# Fitting a nanobody to a lytic murein transglycosylase

A protein surface that mixes hydrophobic side chains, charged groups and exposed backbone poses a chemical problem: a binder has to cover the greasy parts without leaving the polar ones stripped of water and short of partners. The site considered here, on a lytic murein transglycosylase from an unclassified Synergistota bacterium, presented such a mixture across its helices and loops.

Target sequence: METALVQAAAFWKYSIKYSAPIDLVIAVAQTESRFDPGARSPAGAAGVMQVMWRVHSGLLLANGIMDEAQLHDPELGIAAGSLLLSRYLRAEGDVKTALGRYFGGSPTVYWKRVSRNLEWLHRADIVPRLAP

Starting nanobody sequence: DVQLQASGGGSVQAGGSLRLSCVASQNGVRFFEAGWYRQVPGSQRERVALIFSDFINYAGSVEGRFTISRDNAKNSIYLQMNNLKPEDSAVYYCRASNLDSYWGQGTQVTVSS

All structures and outcomes described here were computed, and none was measured. Residues are numbered sequentially along each chain, without an antibody numbering scheme, and belong to the nanobody unless marked as the target's.

In the starting model, all three complementarity-determining regions (CDRs) touched the target, as did the framework residues Tyr37 and Arg47. Each candidate was made from, and compared with, the parent sequence, meaning the best design up to that point.

## Candidate 1

With leucine 99 changed to glutamate in CDR3, the binder was predicted to bind more tightly. Leu99 had rested against target Ser115, whereas Glu99 lay against target Lys112. An acid plausibly suited that basic neighbour, although no salt bridge appeared. Elsewhere, Phe52 reached target Trp111, and Phe55 and Asn57 met target Gly93, whose backbone lost a hydrogen bond from Tyr37. This candidate became the parent sequence.

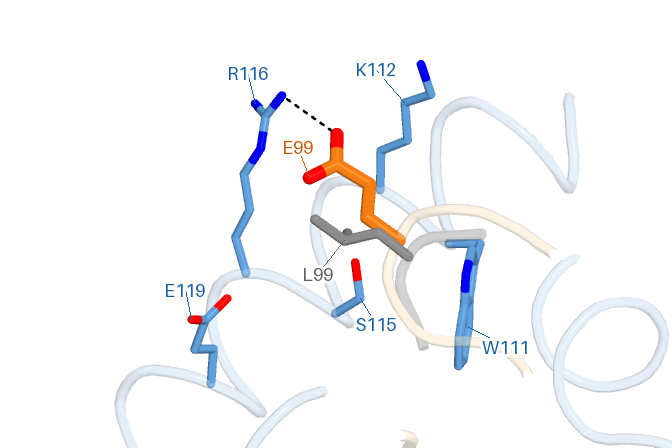
Leucine 99 to glutamate, with the old side chain gray, the new one orange, and target residues including Lys112 and Ser115 blue. Dashes in these pictures mark polar contacts in a single prediction; the text counts only contacts that most of the models share.

## Candidate 2

Predicted affinity fell sharply with leucine 50 to glutamine in CDR2. Leu50 had packed against target Asp94, but Gln50 only grazed that residue and its neighbours. The nanobody shifted, losing the contacts just gained by Phe52, Phe55 and Asn57. Leucine may have helped seat CDR2 in a way the polar amide could not, and it was retained.

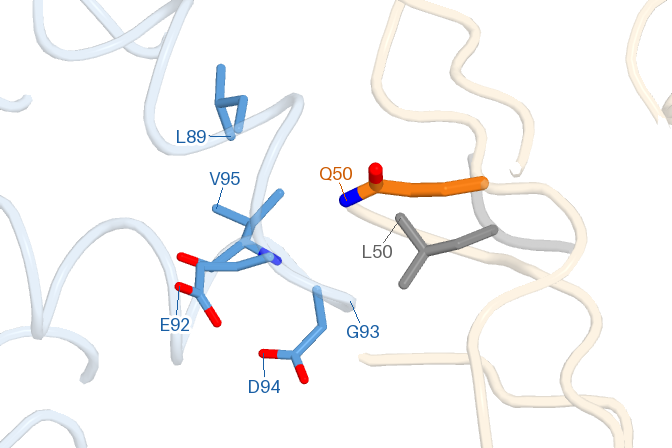
Leucine 50 to glutamine, beside target Leu89, Gly93, Asp94 and Val95.

## Candidate 3

After serine 53 to arginine in CDR2, the modelled grip was far looser than before. Ser53 had formed a hydrogen bond with target Asp23. Arg53 made a salt bridge there and reached target His122, but Arg30 lost its packing on that histidine and Leu50 left target Asp94. The long side chain probably cost more in disturbed neighbours than its charge repaid. Ser53 stayed.

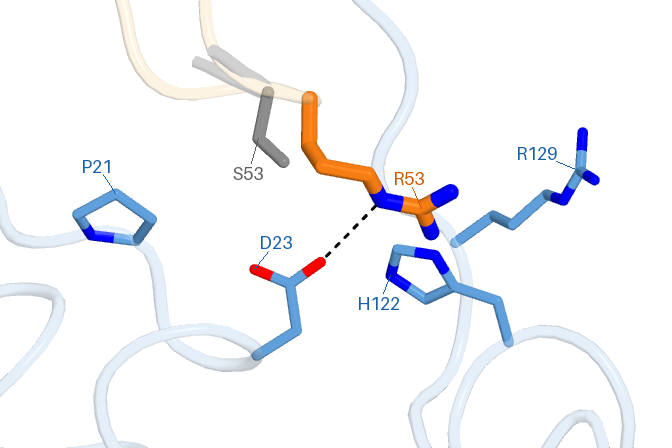
Serine 53 to arginine, near target Asp23 and His122.

## Candidate 4

Introducing phenylalanine 55 to valine in CDR2 greatly lowered predicted affinity. The ring had spanned target Pro21, Leu89, Arg90 and Gly93, whereas valine touched only target Ser19, Ala20 and Pro21. It seemed too short to bridge these two stretches of the target chain. Leu50 and Phe52 also lost packing, and the substitution was dropped.

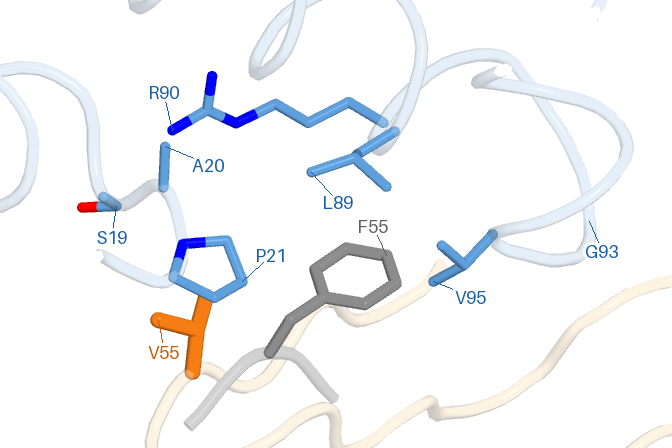
Phenylalanine 55 to valine, among target Ser19, Pro21, Leu89 and Gly93.

## Candidate 5

Changing glutamate 99 to arginine gave a much weaker predicted binder. Glu99 had lain against target Lys112, but this variant could not be placed reliably, so its contacts were unknown. Repulsion from target Lys112 and nearby Arg116 was a reasonable inference. The parent sequence kept Glu99.

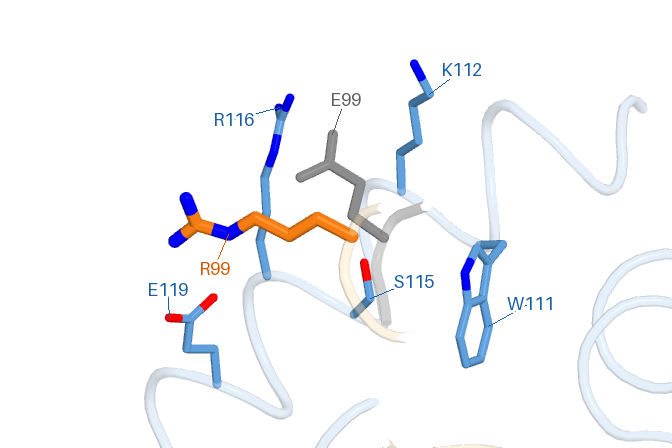
Glutamate 99 to arginine, laid onto the parent's pose near target Lys112 and Arg116.

## Candidate 6

The phenylalanine 32 to leucine variant, altered in CDR1, outperformed the parent sequence in predicted binding. Leucine gave up the ring's contact with target His122 but kept target Trp111, Ser115, Leu118 and Glu119. Meanwhile, Glu99 gained packing on target Arg116 and a hydrogen bond from its own backbone to target Glu119, although Phe52 lost target Trp111. A somewhat smaller hydrophobic group may have let CDR3 settle against this helix. Leu32 was carried forward with Glu99.

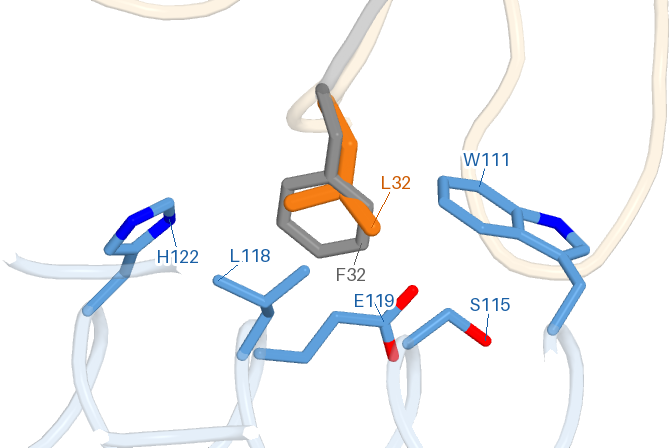
Phenylalanine 32 to leucine, facing target Trp111, Ser115, Leu118 and His122.

## Candidate 7

With aspartate 54 to threonine, phenylalanine 55 to tyrosine, glutamate 99 to threonine and serine 101 to glutamate, the binder was predicted to bind more tightly.

Tyr55 kept the ring's packing on target Pro21, Leu89 and Gly93, lost target Arg90, and added hydrogen bonds to the target backbone at Leu89 and Gly93. Thr99 gave up contact with target Lys112 and a salt bridge with target Arg116, but gained a hydrogen bond to target Ser115 and kept its backbone bond to target Glu119. Position 54 only brushed target Pro21 before and after, position 101 made no consistent contact, and Arg47 lost a salt bridge with target Asp94.

The tyrosine hydroxyl offered an attractive explanation, but no single substitution could be credited. All four entered the parent sequence.

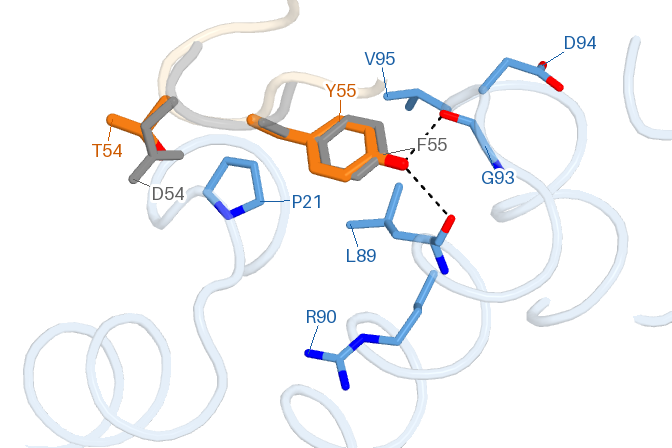
Phenylalanine 55 to tyrosine and aspartate 54 to threonine, near target Pro21, Leu89 and Gly93.

## Candidate 8

For the combination of leucine 32 to valine, leucine 50 to phenylalanine, tyrosine 55 to aspartate and asparagine 57 to serine, predicted affinity dropped steeply. In the parent, Leu32 had covered the helix bearing target Trp111, and the other three had lined the loop at target Gly93 and Asp94. No dependable arrangement emerged for the variant, so contacts could not show which change mattered. None was kept.

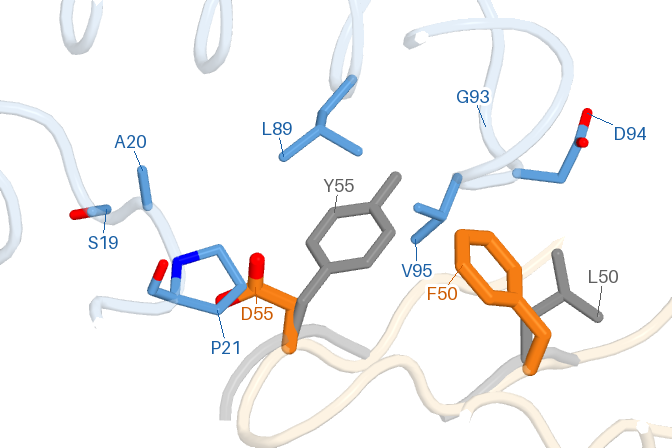
Tyrosine 55 to aspartate and leucine 50 to phenylalanine, laid onto the parent's pose near target Pro21, Leu89 and Asp94.

## Candidate 9

The phenylalanine 52 to valine variant had a far looser computed grip than its parent. From CDR2, Phe52 had touched target Pro21, Leu24, Val95, Trp111 and Leu118, a hydrophobic cluster assembled from distant parts of the sequence. The variant found no convincing position on the target, which suggested that valine was too small to cover this cluster. Phe52 remained.

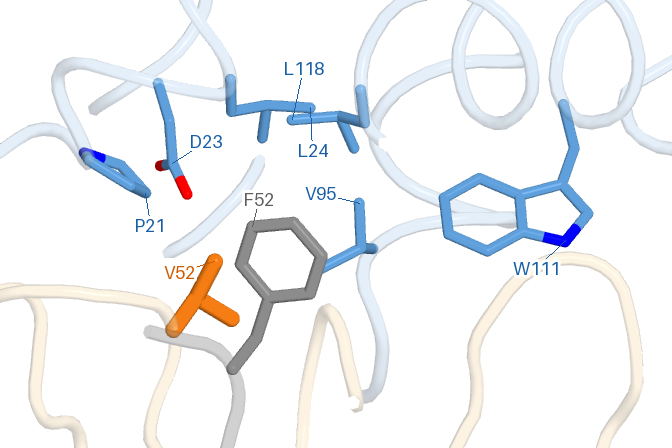
Phenylalanine 52 to valine, among target Pro21, Leu24, Val95, Trp111 and Leu118.

## Candidate 10

Introducing phenylalanine 52 to glutamine severely lowered predicted affinity. Again, no trustworthy complex was obtained. Glutamine reaches farther than valine, but it would have offered a polar amide to the nonpolar residues that the ring had covered, probably a poor exchange. The parent sequence was unchanged.

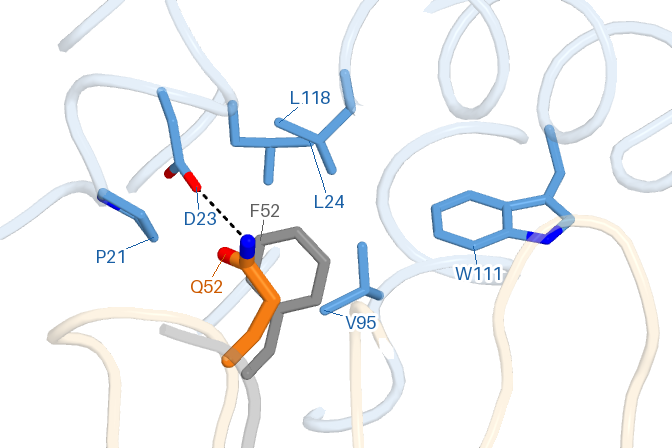
Phenylalanine 52 to glutamine, near target Leu24, Val95 and Leu118.

## Candidate 11

Combining arginine 30 to leucine, phenylalanine 52 to tyrosine, serine 53 to asparagine and threonine 99 to valine produced a much weaker predicted binder. Tyr52 formed a hydrogen bond with target Asp23 but lost target Leu24 and Trp111. Asn53 and Val99 lacked their predecessors' hydrogen bonds, Leu30 scarcely reached target His122, and Tyr55 let go of target Gly93. The new hydroxyl may have drawn the ring away from its hydrophobic cluster, though its effect was not isolated. The set was discarded.

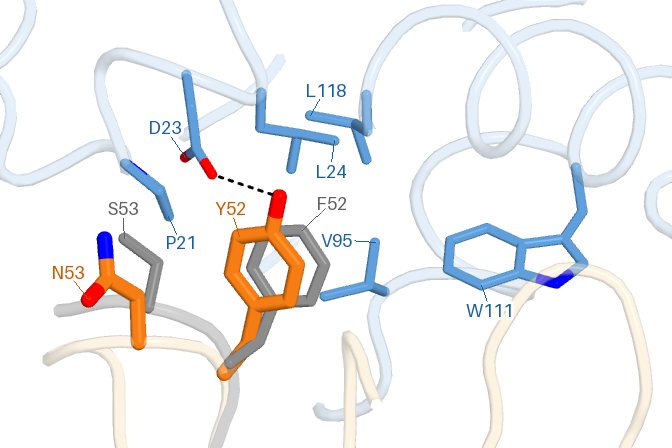
Phenylalanine 52 to tyrosine and serine 53 to asparagine, beside target Asp23, Leu24 and Trp111.

## Candidate 12

A variant carrying leucine 32 to phenylalanine, phenylalanine 52 to valine, tyrosine 55 to phenylalanine and threonine 99 to glutamate fell far short of the parent sequence in predicted binding. Val52 reached only target Pro21 and Val95, Phe55 made no hydrogen bonds to the target backbone, and Ser53 lost its bond to target Asp23. Phe32 regained target Glu119 and His122, while Glu99 traded threonine's hydrogen bonds for one from its backbone to target Trp111.

Three substitutions restored earlier residues, and the fourth had been very unfavourable alone, making Val52 a likely contributor. None was carried forward.

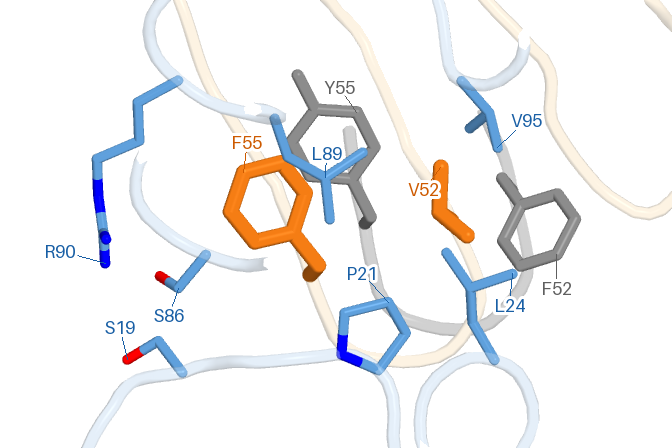
Tyrosine 55 to phenylalanine and phenylalanine 52 to valine, near target Pro21, Leu24, Leu89 and Val95.

## Candidate 13

With leucine 32 to isoleucine, leucine 50 to proline, threonine 54 to isoleucine and tyrosine 55 to isoleucine, the binder was expected to bind far less tightly. Its placement was too uncertain for contacts to be read. Isoleucine could not supply the ring or hydroxyl that Tyr55 had presented to target Leu89 and Gly93, and proline might have distorted the backbone leading into CDR2. The causes could not be separated, and the parent sequence stood.

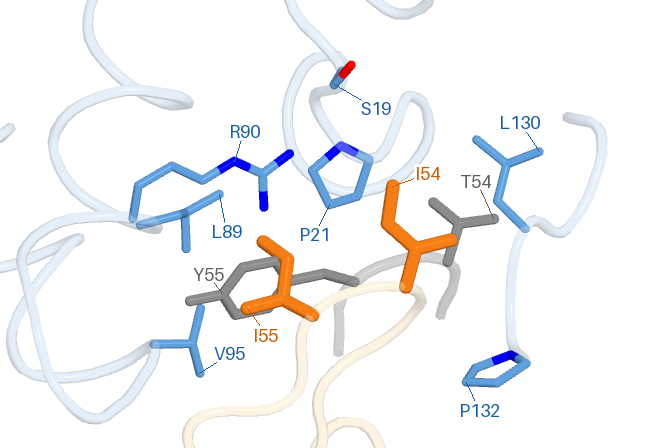
Tyrosine 55 to isoleucine and threonine 54 to isoleucine, near target Ser19, Pro21 and Leu89.

## Candidate 14

Predicted affinity for the tyrosine 55 to glutamine variant went down. Gln55 still lay against target Pro21 and Leu89, but lost the packing on target Gly93 and the hydrogen bonds to the target backbone. Although glutamine can donate hydrogen bonds, a rigid ring was probably better at holding a donor in place while covering the surface beneath. Tyr55 was retained.

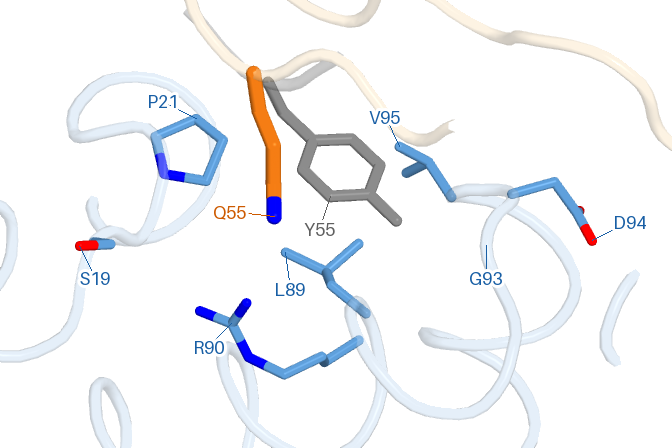
Tyrosine 55 to glutamine, beside target Pro21, Leu89 and Gly93.

## Candidate 15

After asparagine 57 to histidine in CDR2, the modelled grip was about as tight as before. Both side chains rested on target Gly93, suggesting that either could supply this modest contact. Arg47 gained packing on that glycine and a salt bridge with target Asp94, without evident benefit. The parent sequence kept Asn57.

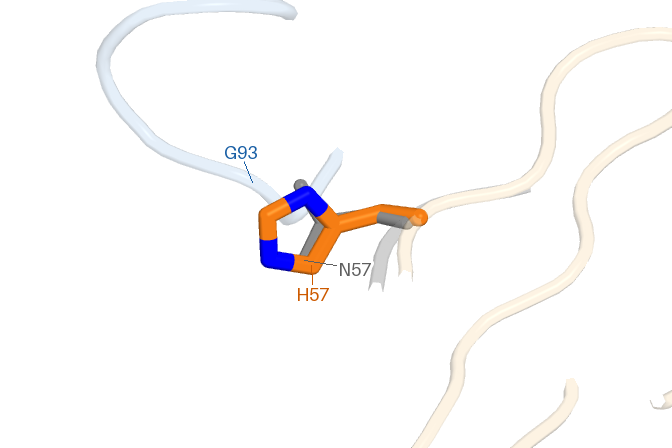
Asparagine 57 to histidine, next to target Gly93.

## Candidate 16

Introducing phenylalanine 52 to isoleucine lowered predicted affinity by a wide margin. The variant had no well-defined binding position. Isoleucine is strongly hydrophobic, so greasiness alone seemed insufficient for the cluster around target Leu24, Val95 and Trp111, which probably needed the ring's breadth and flat shape. Phe52 stayed.

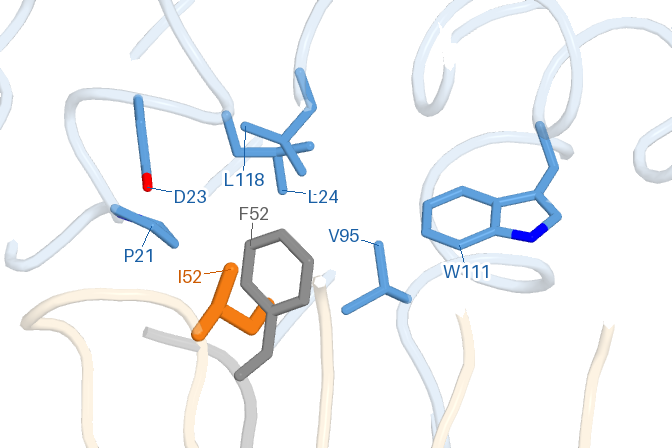
Phenylalanine 52 to isoleucine, among target Leu24, Val95, Trp111 and Leu118.

## Candidate 17

Changing threonine 99 to valine left predicted binding much like that of the parent sequence. Thr99 had formed hydrogen bonds with target Ser115 and Glu119, whereas the similarly shaped valine only skimmed their helix. The contacts did not explain the tie, though exposed hydrogen bonds often gain little over bonds to water. This result also made Val99 an unlikely sole cause of the loss in candidate 11. Thr99 was kept.

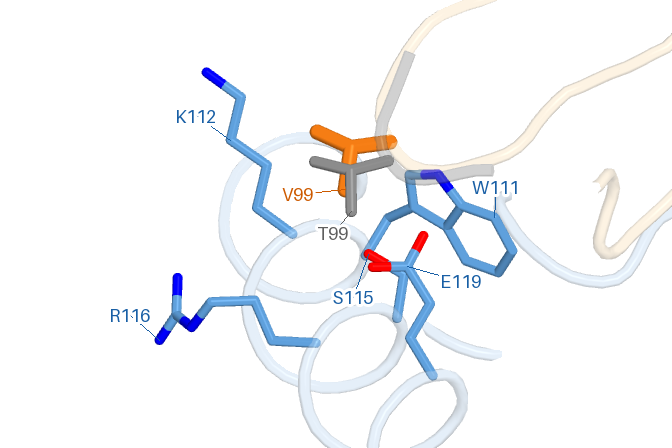
Threonine 99 to valine, facing target Lys112, Ser115 and Glu119.

## Candidate 18

The leucine 32 to valine variant greatly underperformed the parent sequence in predicted binding. Val32 still touched target Trp111 and Leu118 but no longer reached target Ser115, which also lost its hydrogen bond from Thr99. Since that bond had seemed dispensable in candidate 17, poorer packing by the shorter side chain was the likelier cause. Leu32 remained.

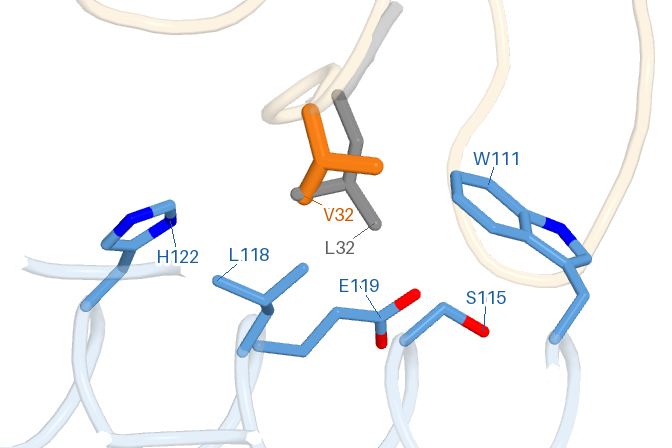
Leucine 32 to valine, facing target Trp111, Ser115 and Leu118.

## The resulting design

Candidate 7 was the best design overall, with a confidently modelled interface and far better predicted binding than the starting nanobody. Its net substitutions were phenylalanine 32 to leucine, aspartate 54 to threonine, phenylalanine 55 to tyrosine, leucine 99 to threonine and serine 101 to glutamate.

Final sequence: DVQLQASGGGSVQAGGSLRLSCVASQNGVRFLEAGWYRQVPGSQRERVALIFSTYINYAGSVEGRFTISRDNAKNSIYLQMNNLKPEDSAVYYCRASNTDEYWGQGTQVTVSS

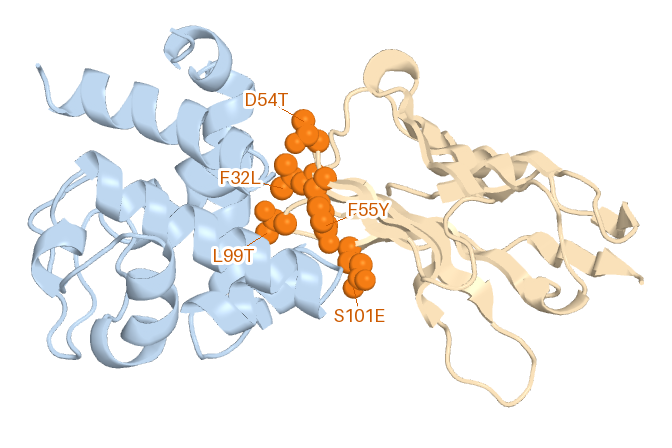
The final complex, with the target pale blue, the nanobody pale orange, and side chains that differ from the start as orange spheres.

## What this target wants from a binder

The predictions favoured an interface carried by closely fitted side chains at positions 32, 52 and 55. Phenylalanine suited position 52, against target Pro21, Leu24, Val95, Trp111 and Leu118. Position 55 favoured a ring spanning target Pro21 and Leu89, and the best design used tyrosine, which also bonded to the target backbone, although its advantage over phenylalanine was never isolated. At position 32, leucine suited the target helix better than either larger phenylalanine or shorter valine.

Around this core, the models favoured leucine at position 50 against target Asp94 and a small hydrogen-bonding serine at position 53 beside target Asp23. Position 57 accepted asparagine or histidine, and position 99 accepted threonine or valine.

The predictions argued against removing either aromatic ring, putting glutamine at position 50, or placing arginine at position 53 or 99. On this surface, an added salt bridge or hydrogen bond did not appear to make up for lost packing.